User: The target is methylmalonic aciduria and homocystinuria type D protein from Bacillariophyta.

Target sequence: MASDGQITASTLVSPRLLSLDARANDEIEASLHNLPKPLMREFGHVFAEEHLKFEGGDAVDASALTLLAIPTNQRSREDLVAVGDHIEAEKDRLLNVFLDFGKFVCENIRSKGYWADYIDPCSGLPMISLNCNKVYSEVDGMECLLNYRAYNAGFCKILTHPRWGSAVYPATIFAYAPVAELHGLFEGKWDGASIKME

Starting minibinder: GRERLRRMIEEVAGAENLEELQELARDYLKAAKASIDDGPVQEEVEAAFQVLMALQQGMKEHPDNQELDDLFHFGQKIRSLFARLVNR

The predicted pose of the binder on its target:
Amino acid sequence: MASDGQITASTLVSPRLLSLDARANDEIEASLHNLPKPLMREFGHVFAEEHLKFEGGDAVDASALTLLAIPTNQRSREDLVAVGDHIEAEKDRLLNVFLDFGKFVCENIRSKGYWADYIDPCSGLPMISLNCNKVYSEVDGMECLLNYRAYNAGFCKILTHPRWGSAVYPATIFAYAPVAELHGLFEGKWDGASIKME
Amino acid sequence: GRERLRRMIEEVAGAENLEELQELARDYLKAAKASIDDGPVQEEVEAAFQVLMALQQGMKEHPDNQELDDLFHFGQKIRSLFARLVNR
């Protein structure tokens, strides 16, 4: 089944809304992908200092180590291209939600002995691989992984979510792990995250 | 401010044991958070990176230490916020 241009050949789990904190009504949309070839080259550039040896391609054997991406998107309460103190406050909120989620996901994966990292949405730099100082392009990544669209506005490239428009906060998690180890996140089996059904 | 933060970073990098690392990193991160309202500069983004490296090394040496993990996560949030404020 294909969604409105959000599912690509790389897709292992289609985008799903996860509820992270019912008190704050924090939600994050996430999906699971093997890394397509175009993104593999950028990944190799960004994570060159990790000295990881990746074998790209589709995840045919669920137990085999696979290079995976978990693109995430949050719906913003504000149009984030606007300016103002309330826009900055909304960016702060969304950042904290993702950084806590990224830490949660990566710690789960790393506790099982697998590699994982997440990208700082503010700098484009890896959060855990501190020696890696090359910027990851979130917008290009979302176009590649999800077939979302972007447009140029001055010197900025603006991501457009198919349902939320430009009121979207993108951020990405990467892992080198068996696909089977990631299914629990999307099935609501990891402590600290719930699956919100559409 | 900036000179005080620079001195604190040098002290964190020079920490010789776990208790010293925790105390100095805690003090640095509190001071760094307080400086957000003053508008960070690129040197402060780089400084936060150096403190994160020291904490990460400490976490490798003391993998069961929850406070180091908490300090590292807090420092990552501060570095990220500094980057947004500097690089807009």
């Amino acid at each position: 089944m294909a969604s409105d241009g959000q599912i690509t050949a790389s897709t292992l789990v289609s985008p799903r809304l996860l509820s992270l904190d019912a008190r704050a009504n924090d939600e994050i949309e996430a999906s699971l992908h093997n890394l397509p070839k175009p993104l593999m080259r950028e990944f190799g550039h960004v994570f060159a200092e990790e000295h990881l040896k990746f074998e790209g391609g589709d995840a045919v054997d669920a137990s085999a180590l696979t290079l995976l991406a978990i693109p995430t998107n949050q719906r913003s309460r504000e149009d984030l291209v606007a300016v103002g103190d309330h826009i900055e406050a909304e960016k702060d909120r969304l950042l904290n939600v993702f950084l806590d989620f990224g830490k949660f996901v990566c710690e789960n994966i790393r506790s099982k002995g697998y590699w994982a990292d997440y990208i700082d949405p503010c700098s484009g730099l890896p959060m855990i691989s501190l020696n890696c100082n090359k910027v990851y392009s979130e917008v290009d990544g979302m176009e590649c992984l999800l077939n979302y669209r972007a447009y140029n506005a001055g010197f900025c490239k603006i991501l457009t979510h198919p349902r939320w428009g430009s009121a979207v906060y993108p951020a990405t998690i990467f892992a080198y792990a068996p696909v089977a180890e990631l299914h629990g996140l999307f099935e609501g089996k990891w402590d600290g995250a719930s699956i919100k059904m559409e | 401010g900036r000179e005080r933060l620079r001195r604190m970073i040098e002290e964190v990098a020079g920490a010789e044991n776990l208790e010293e690392l925790q105390e100095l990193a805690r003090d640095y991160l509190k001071a760094a958070k307080a400086s957000i309202d003053d508008g960070p500069v690129q040197e402060e983004v780089e400084a936060a990176f150096q403190v994160l490296m020291a904490l990460q090394q400490g976490m490798k040496e003391h993998p069961d230490n929850q406070e180091l993990d908490d300090l590292f996560h807090f420092g990552q949030k501060i570095r990220s916020l500094f980057a947004r404020l500097v690089n807009r």

All structures and outcomes here come from computation, not from measurements of binding.

What happens with tryptophan in place of the binder's Asp69?

Reply: Asp69, on helix 4, forms a salt bridge with target Lys103, close to the like charge of Glu107. The mutant is predicted to bind far worse. It has no reliable placement, so losing the bridge and adding bulk are only possible causes.

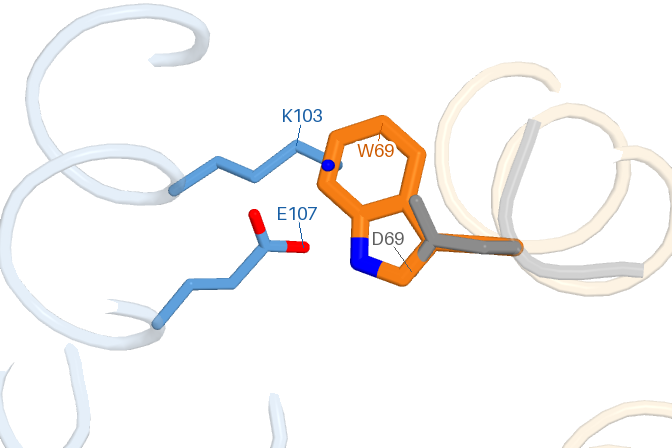
Tryptophan (orange) in place of Asp69 (gray) is overlaid on the parent's pose, with target Lys103 and Glu107 in blue. Each close-up shows one of several predicted models, with close polar atoms joined by dashes; some don't hold up in repeat predictions, and the text doesn't count them.

User: What about histidine in place of Leu81?

Reply: This helix 4 leucine only grazes target Asp92. Predicted binding is about the same. Histidine hydrogen-bonds to target Asp92 and Asn96 and rests against Asp92 and Leu95, but the cost of shedding water may cancel the gain.

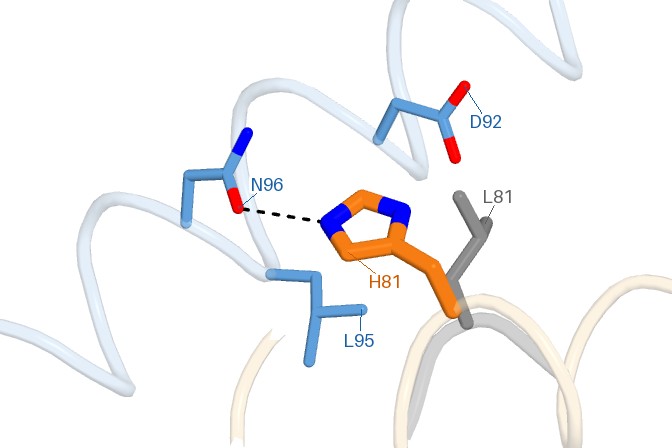
Histidine in place of Leu81 appears with target Asp92, Leu95 and Asn96.

User: And lysine in place of Phe49?

Reply: Phe49, on helix 3, lies against Leu130 in a target loop. The swap is predicted to stabilize the complex greatly, and this mutant becomes the parent. Lysine keeps that contact and hydrogen-bonds to target Asn133. Binder Lys77 and Asn87 also gain hydrogen bonds, to target Asn96 and the Cys122 backbone respectively. A long carbon chain with a polar tip may suit a loop offering both greasy and polar partners.

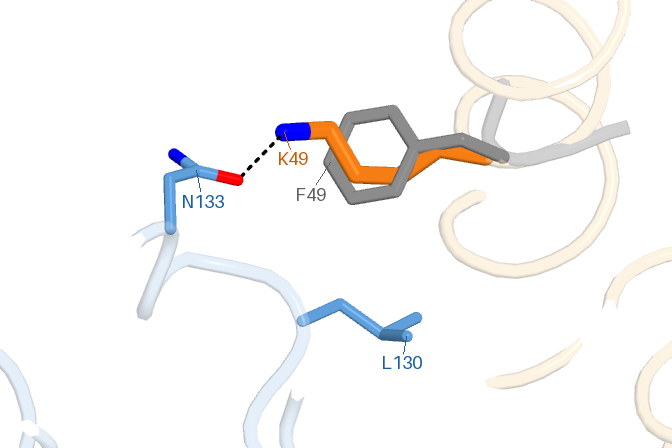
Lysine in place of Phe49 appears with target Leu130 and Asn133.

User: How does alanine in place of Arg79 fare?

Reply: Arg79, on helix 4, merely brushes target Leu125 and Leu130. The mutant is predicted to bind much worse. Alanine makes no lasting contact, and the binder sits differently. Arginine may help set the orientation, though its light contacts do not explain how.

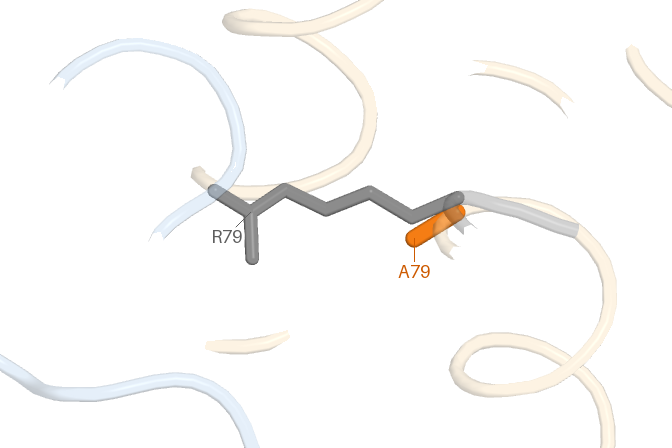
Alanine in place of Arg79 is shown with the parent overlaid on the new pose.

User: What about leucine in place of Asp69?

Reply: The parent's aspartate still pairs with target Lys103. Leucine is predicted to destabilize the complex severely. It touches target Leu99 instead, and the bond from binder Lys49 to target Asn133 is among the losses elsewhere. With the tryptophan result, this suggests the charge pair matters.

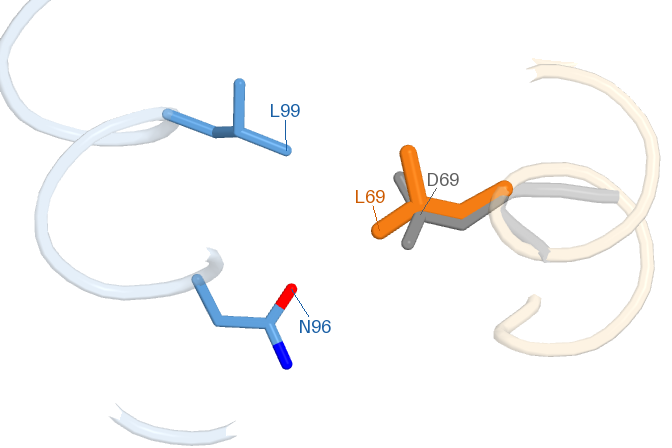
Leucine in place of Asp69 appears with target Asn96 and Leu99, the parent overlaid on the new pose.

User: And isoleucine in place of Gln76?

Reply: Gln76, on helix 4, rests on target Met127 and hydrogen-bonds to its backbone. Predicted stability hardly moves. Isoleucine contacts target Leu99 and Met127, so hydrophobic packing may make up for the missing bond. The parent keeps glutamine.

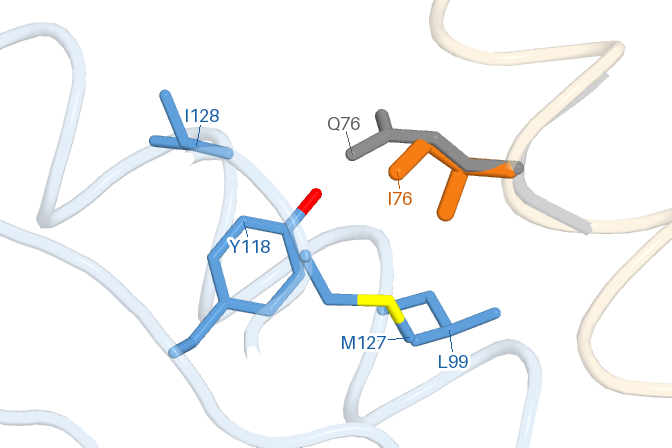
Isoleucine in place of Gln76 appears with target Leu99, Tyr118, Met127 and Ile128.

User: What does tryptophan in place of His73 do?

Reply: His73, on helix 4, fits against Leu99 and Lys103 of a target helix and hydrogen-bonds to its Asp100. This mutant is predicted to bind far worse. Tryptophan touches the same residues without the hydrogen bond, while binder Asp69 loses its salt bridge and Lys77 and Ser80 lose packing. The larger ring probably displaces its neighbours.

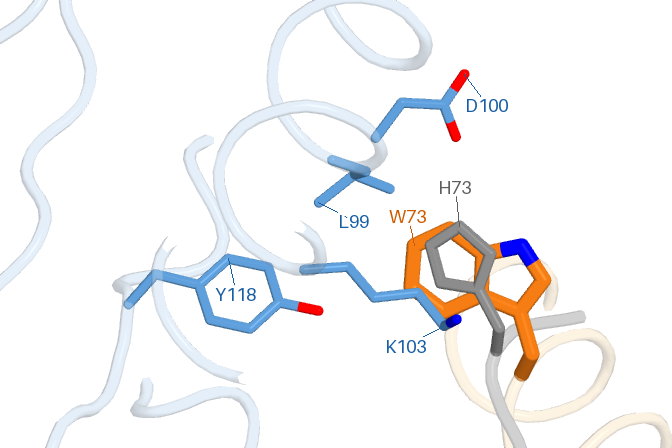
Tryptophan in place of His73 appears with target Leu99, Asp100, Lys103 and Tyr118.

User: And alanine in place of Gly75?

Reply: Gly75, on helix 4, has no persistent target contact. The swap leaves predicted binding essentially unchanged. Alanine finds no partner either, and binder Phe72 comes away from target Leu130. Alanine generally favors helices, but no benefit shows here.

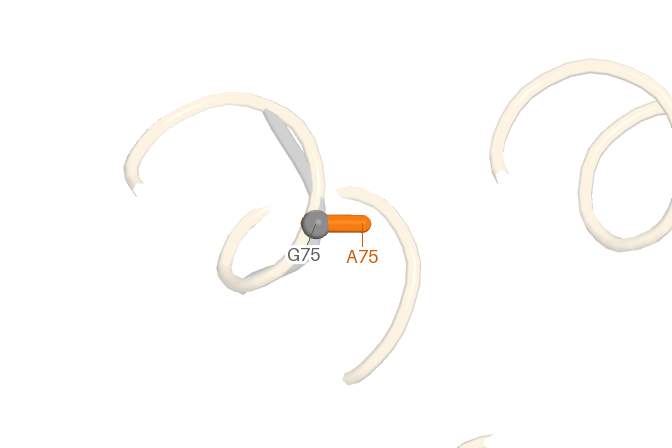
Alanine in place of Gly75 is shown with no target residue near enough to draw.

User: How about aspartate in place of His73?

Reply: Histidine bonds to target Asp100 and leans on Leu99 and Lys103. Aspartate is predicted to destabilize the complex strongly. It only skims Lys103, and binder Lys77 and Arg84 lose hydrogen bonds. It is probably too short to pack, and Asp100 may repel it.

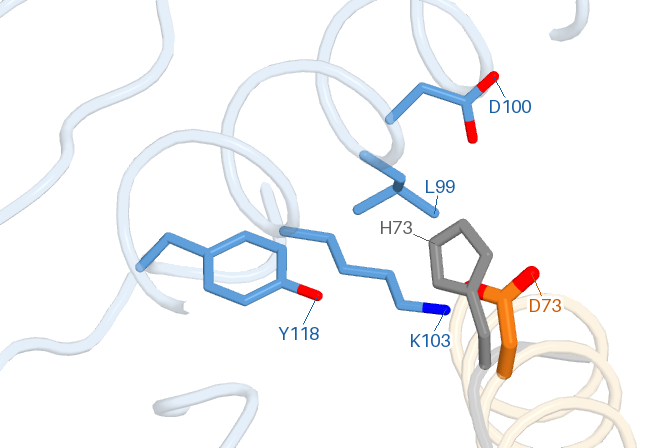
Aspartate in place of His73 appears with target Leu99, Asp100, Lys103 and Tyr118.

User: And tyrosine in place of Lys49?

Reply: Lys49 lies along target Leu130 and bonds to Asn133. With tyrosine, the design is predicted to bind much worse. It contacts Leu130 and hydrogen-bonds to that residue's backbone, but the Asn133 bond disappears, as does the one from binder Lys77 to target Asn96. Those losses may contribute without being the whole explanation.

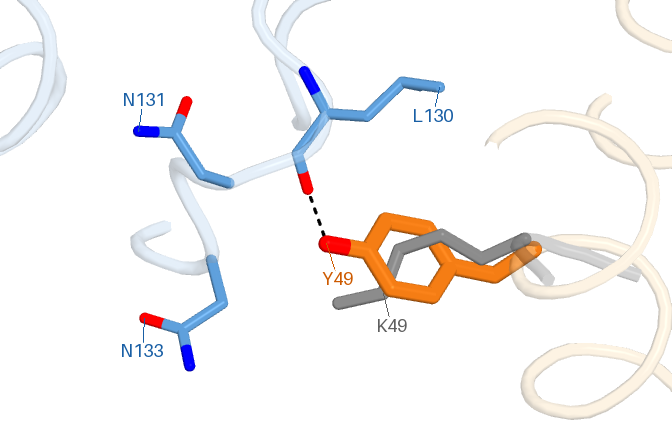
Tyrosine in place of Lys49 appears with target Leu130, Asn131 and Asn133.

User: What happens with tryptophan in place of Ser80?

Reply: Ser80, on helix 4, nestles against target Leu95 and Cys122 and hydrogen-bonds to Asp120. The swap is predicted to destabilize the complex greatly. The binder shifts, and tryptophan meets target Asn133 instead, suggesting that the serine's site has no room for it.

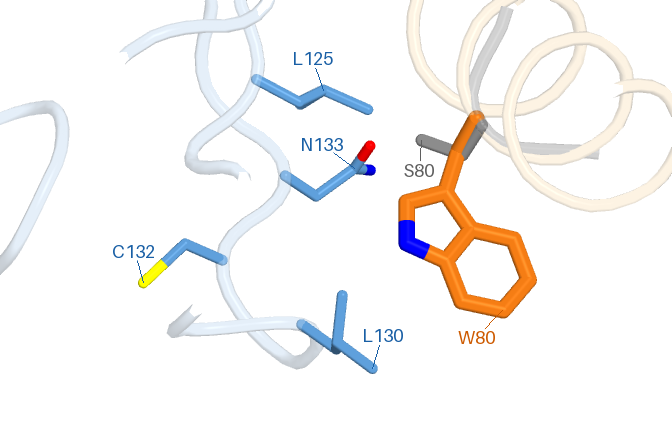
Tryptophan in place of Ser80 appears with target Leu125, Leu130, Cys132 and Asn133, the parent overlaid on the new pose.

User: And phenylalanine in place of His73?

Reply: Histidine offers a ring to target Leu99 and Lys103 and a hydrogen bond to Asp100. The mutant is predicted to bind about as well as the parent, which stays. Phenylalanine keeps the ring contacts without the bond, so a modest ring seems to matter more than polarity.

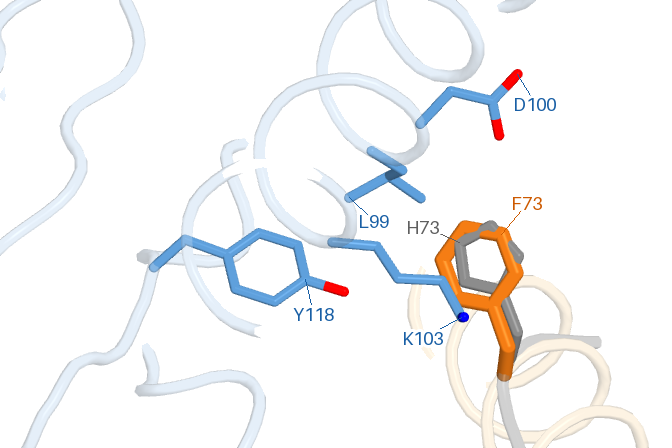
Phenylalanine in place of His73 appears with target Leu99, Asp100, Lys103 and Tyr118.

User: What about serine in place of Ala83?

Reply: Ala83, on helix 4, touches Cys122 and Ser123 in a target loop. No real change in stability is predicted. Serine retains only the Cys122 contact and is probably small enough to fit, though its hydroxyl gains no bond to the target.

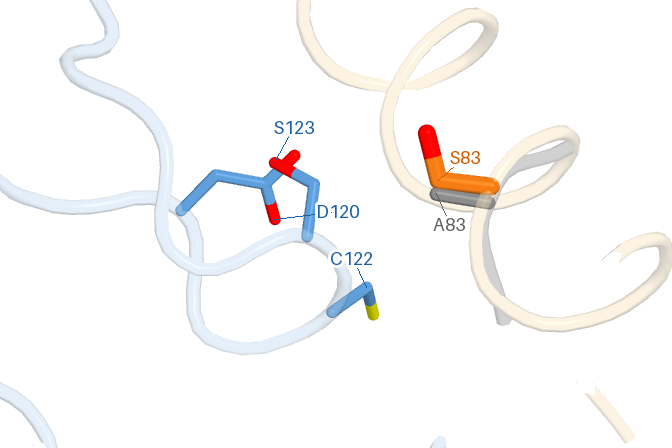
Serine in place of Ala83 appears with target Asp120, Cys122 and Ser123.

User: And alanine in place of Ile9?

Reply: Ile9, on helix 1, makes no sustained contact with the target. This mutant is predicted to bind better and becomes the parent. Alanine is likewise out of contact, and binder Lys49 loses its packing against target Leu130. The contacts do not explain the gain; perhaps the binder's helices settle differently.

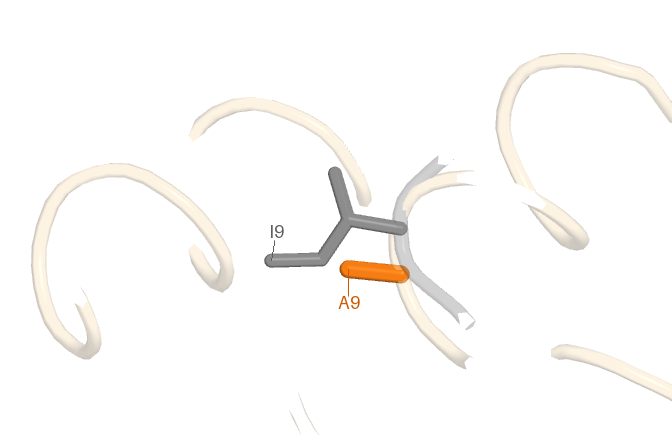
Alanine in place of Ile9 is shown with no target residue near enough to draw.

User: How does arginine in place of Lys77 fare?

Reply: Lys77, on helix 4, lies across target Asn96 and Leu99 and forms a salt bridge with Asp100. Predicted binding stays about level, so lysine remains. Arginine keeps the packing and trades the bridge for a hydrogen bond to Asn96, apparently an even exchange.

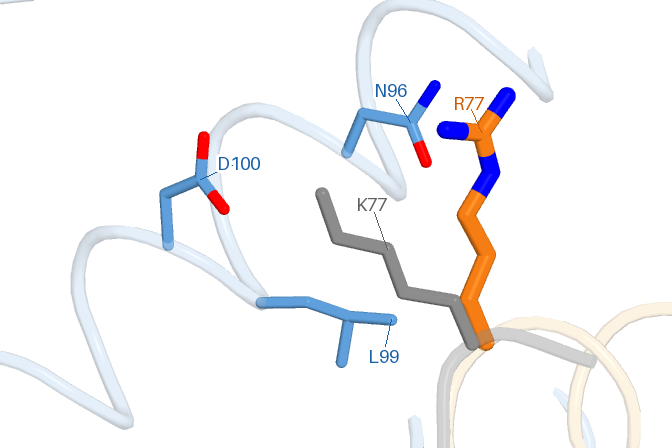
Arginine in place of Lys77 appears with target Asn96, Leu99 and Asp100.

User: And arginine in place of His73?

Reply: In this parent, histidine still contacts target Leu99, Asp100 and Lys103. Arginine is predicted to destabilize the complex sharply. It touches Leu99 and forms a salt bridge with Asp100, while binder Lys77 loses both those interactions. Arginine seems to compete with its neighbour, and it also gives up the packing against target Lys103.

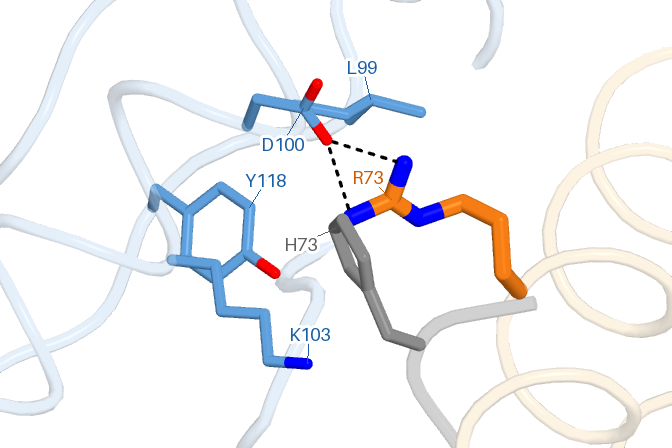
Arginine in place of His73 appears with target Leu99, Asp100, Lys103 and Tyr118.

User: What about tryptophan in place of Lys49?

Reply: Lys49 now hydrogen-bonds to target Asn133 and the Leu130 backbone. The mutant is predicted to bind much like the parent, which is retained. Tryptophan keeps the backbone bond and rests against Leu130, perhaps offsetting the loss of Asn133. That bond thus looks dispensable. The contacts do not explain why tyrosine fares so differently, though its parent differs too.

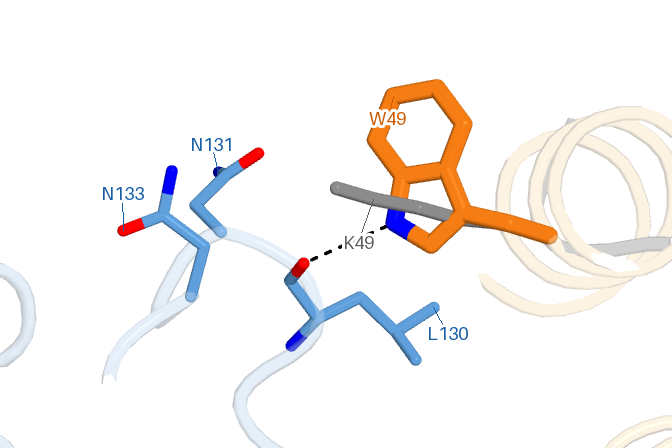
Tryptophan in place of Lys49 appears with target Leu130, Asn131 and Asn133.

User: Which design ranks highest overall?

Reply: The one with lysine in place of Phe49 and alanine in place of Ile9. It is predicted to bind far better than the start, with a confidently modelled interface.

Its sequence: GRERLRRMAEEVAGAENLEELQELARDYLKAAKASIDDGPVQEEVEAAKQVLMALQQGMKEHPDNQELDDLFHFGQKIRSLFARLVNR

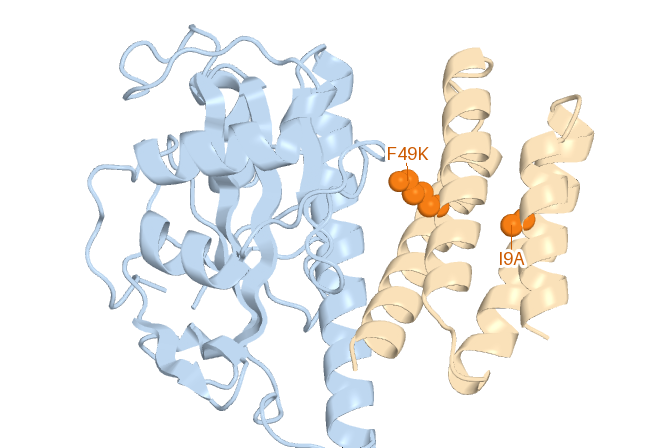
The whole complex shows the target in pale blue and the binder in pale orange, with binder Ala9 and Lys49 as orange spheres.

User: What does this target want from a binder?

Reply: The predictions favor an interface carried by binder helix 4, with complementary charges: Asp69 facing target Lys103, Lys77 facing Asp100, and Arg84 facing Glu88 and Asp92. Binder position 73 suits a modest ring, histidine or phenylalanine, against target Leu99 and Lys103. Small residues fit beside the target loop around Cys122: serine at binder position 80, and alanine or serine at 83. Binder position 76 accepts glutamine or isoleucine, and 77 also accepts arginine.

On helix 3, binder Leu52, Met53 and Gln56 gather around target Leu130, though they, like Arg84, are never varied. Position 49 favors lysine, with tryptophan comparable. Away from the interface, alanine is preferred to isoleucine at position 9.

The predictions argue against leucine or tryptophan at binder position 69; tryptophan, aspartate or arginine at 73; tryptophan at 80; phenylalanine or tyrosine at 49; and trimming Arg79 to alanine, however slight its contacts look.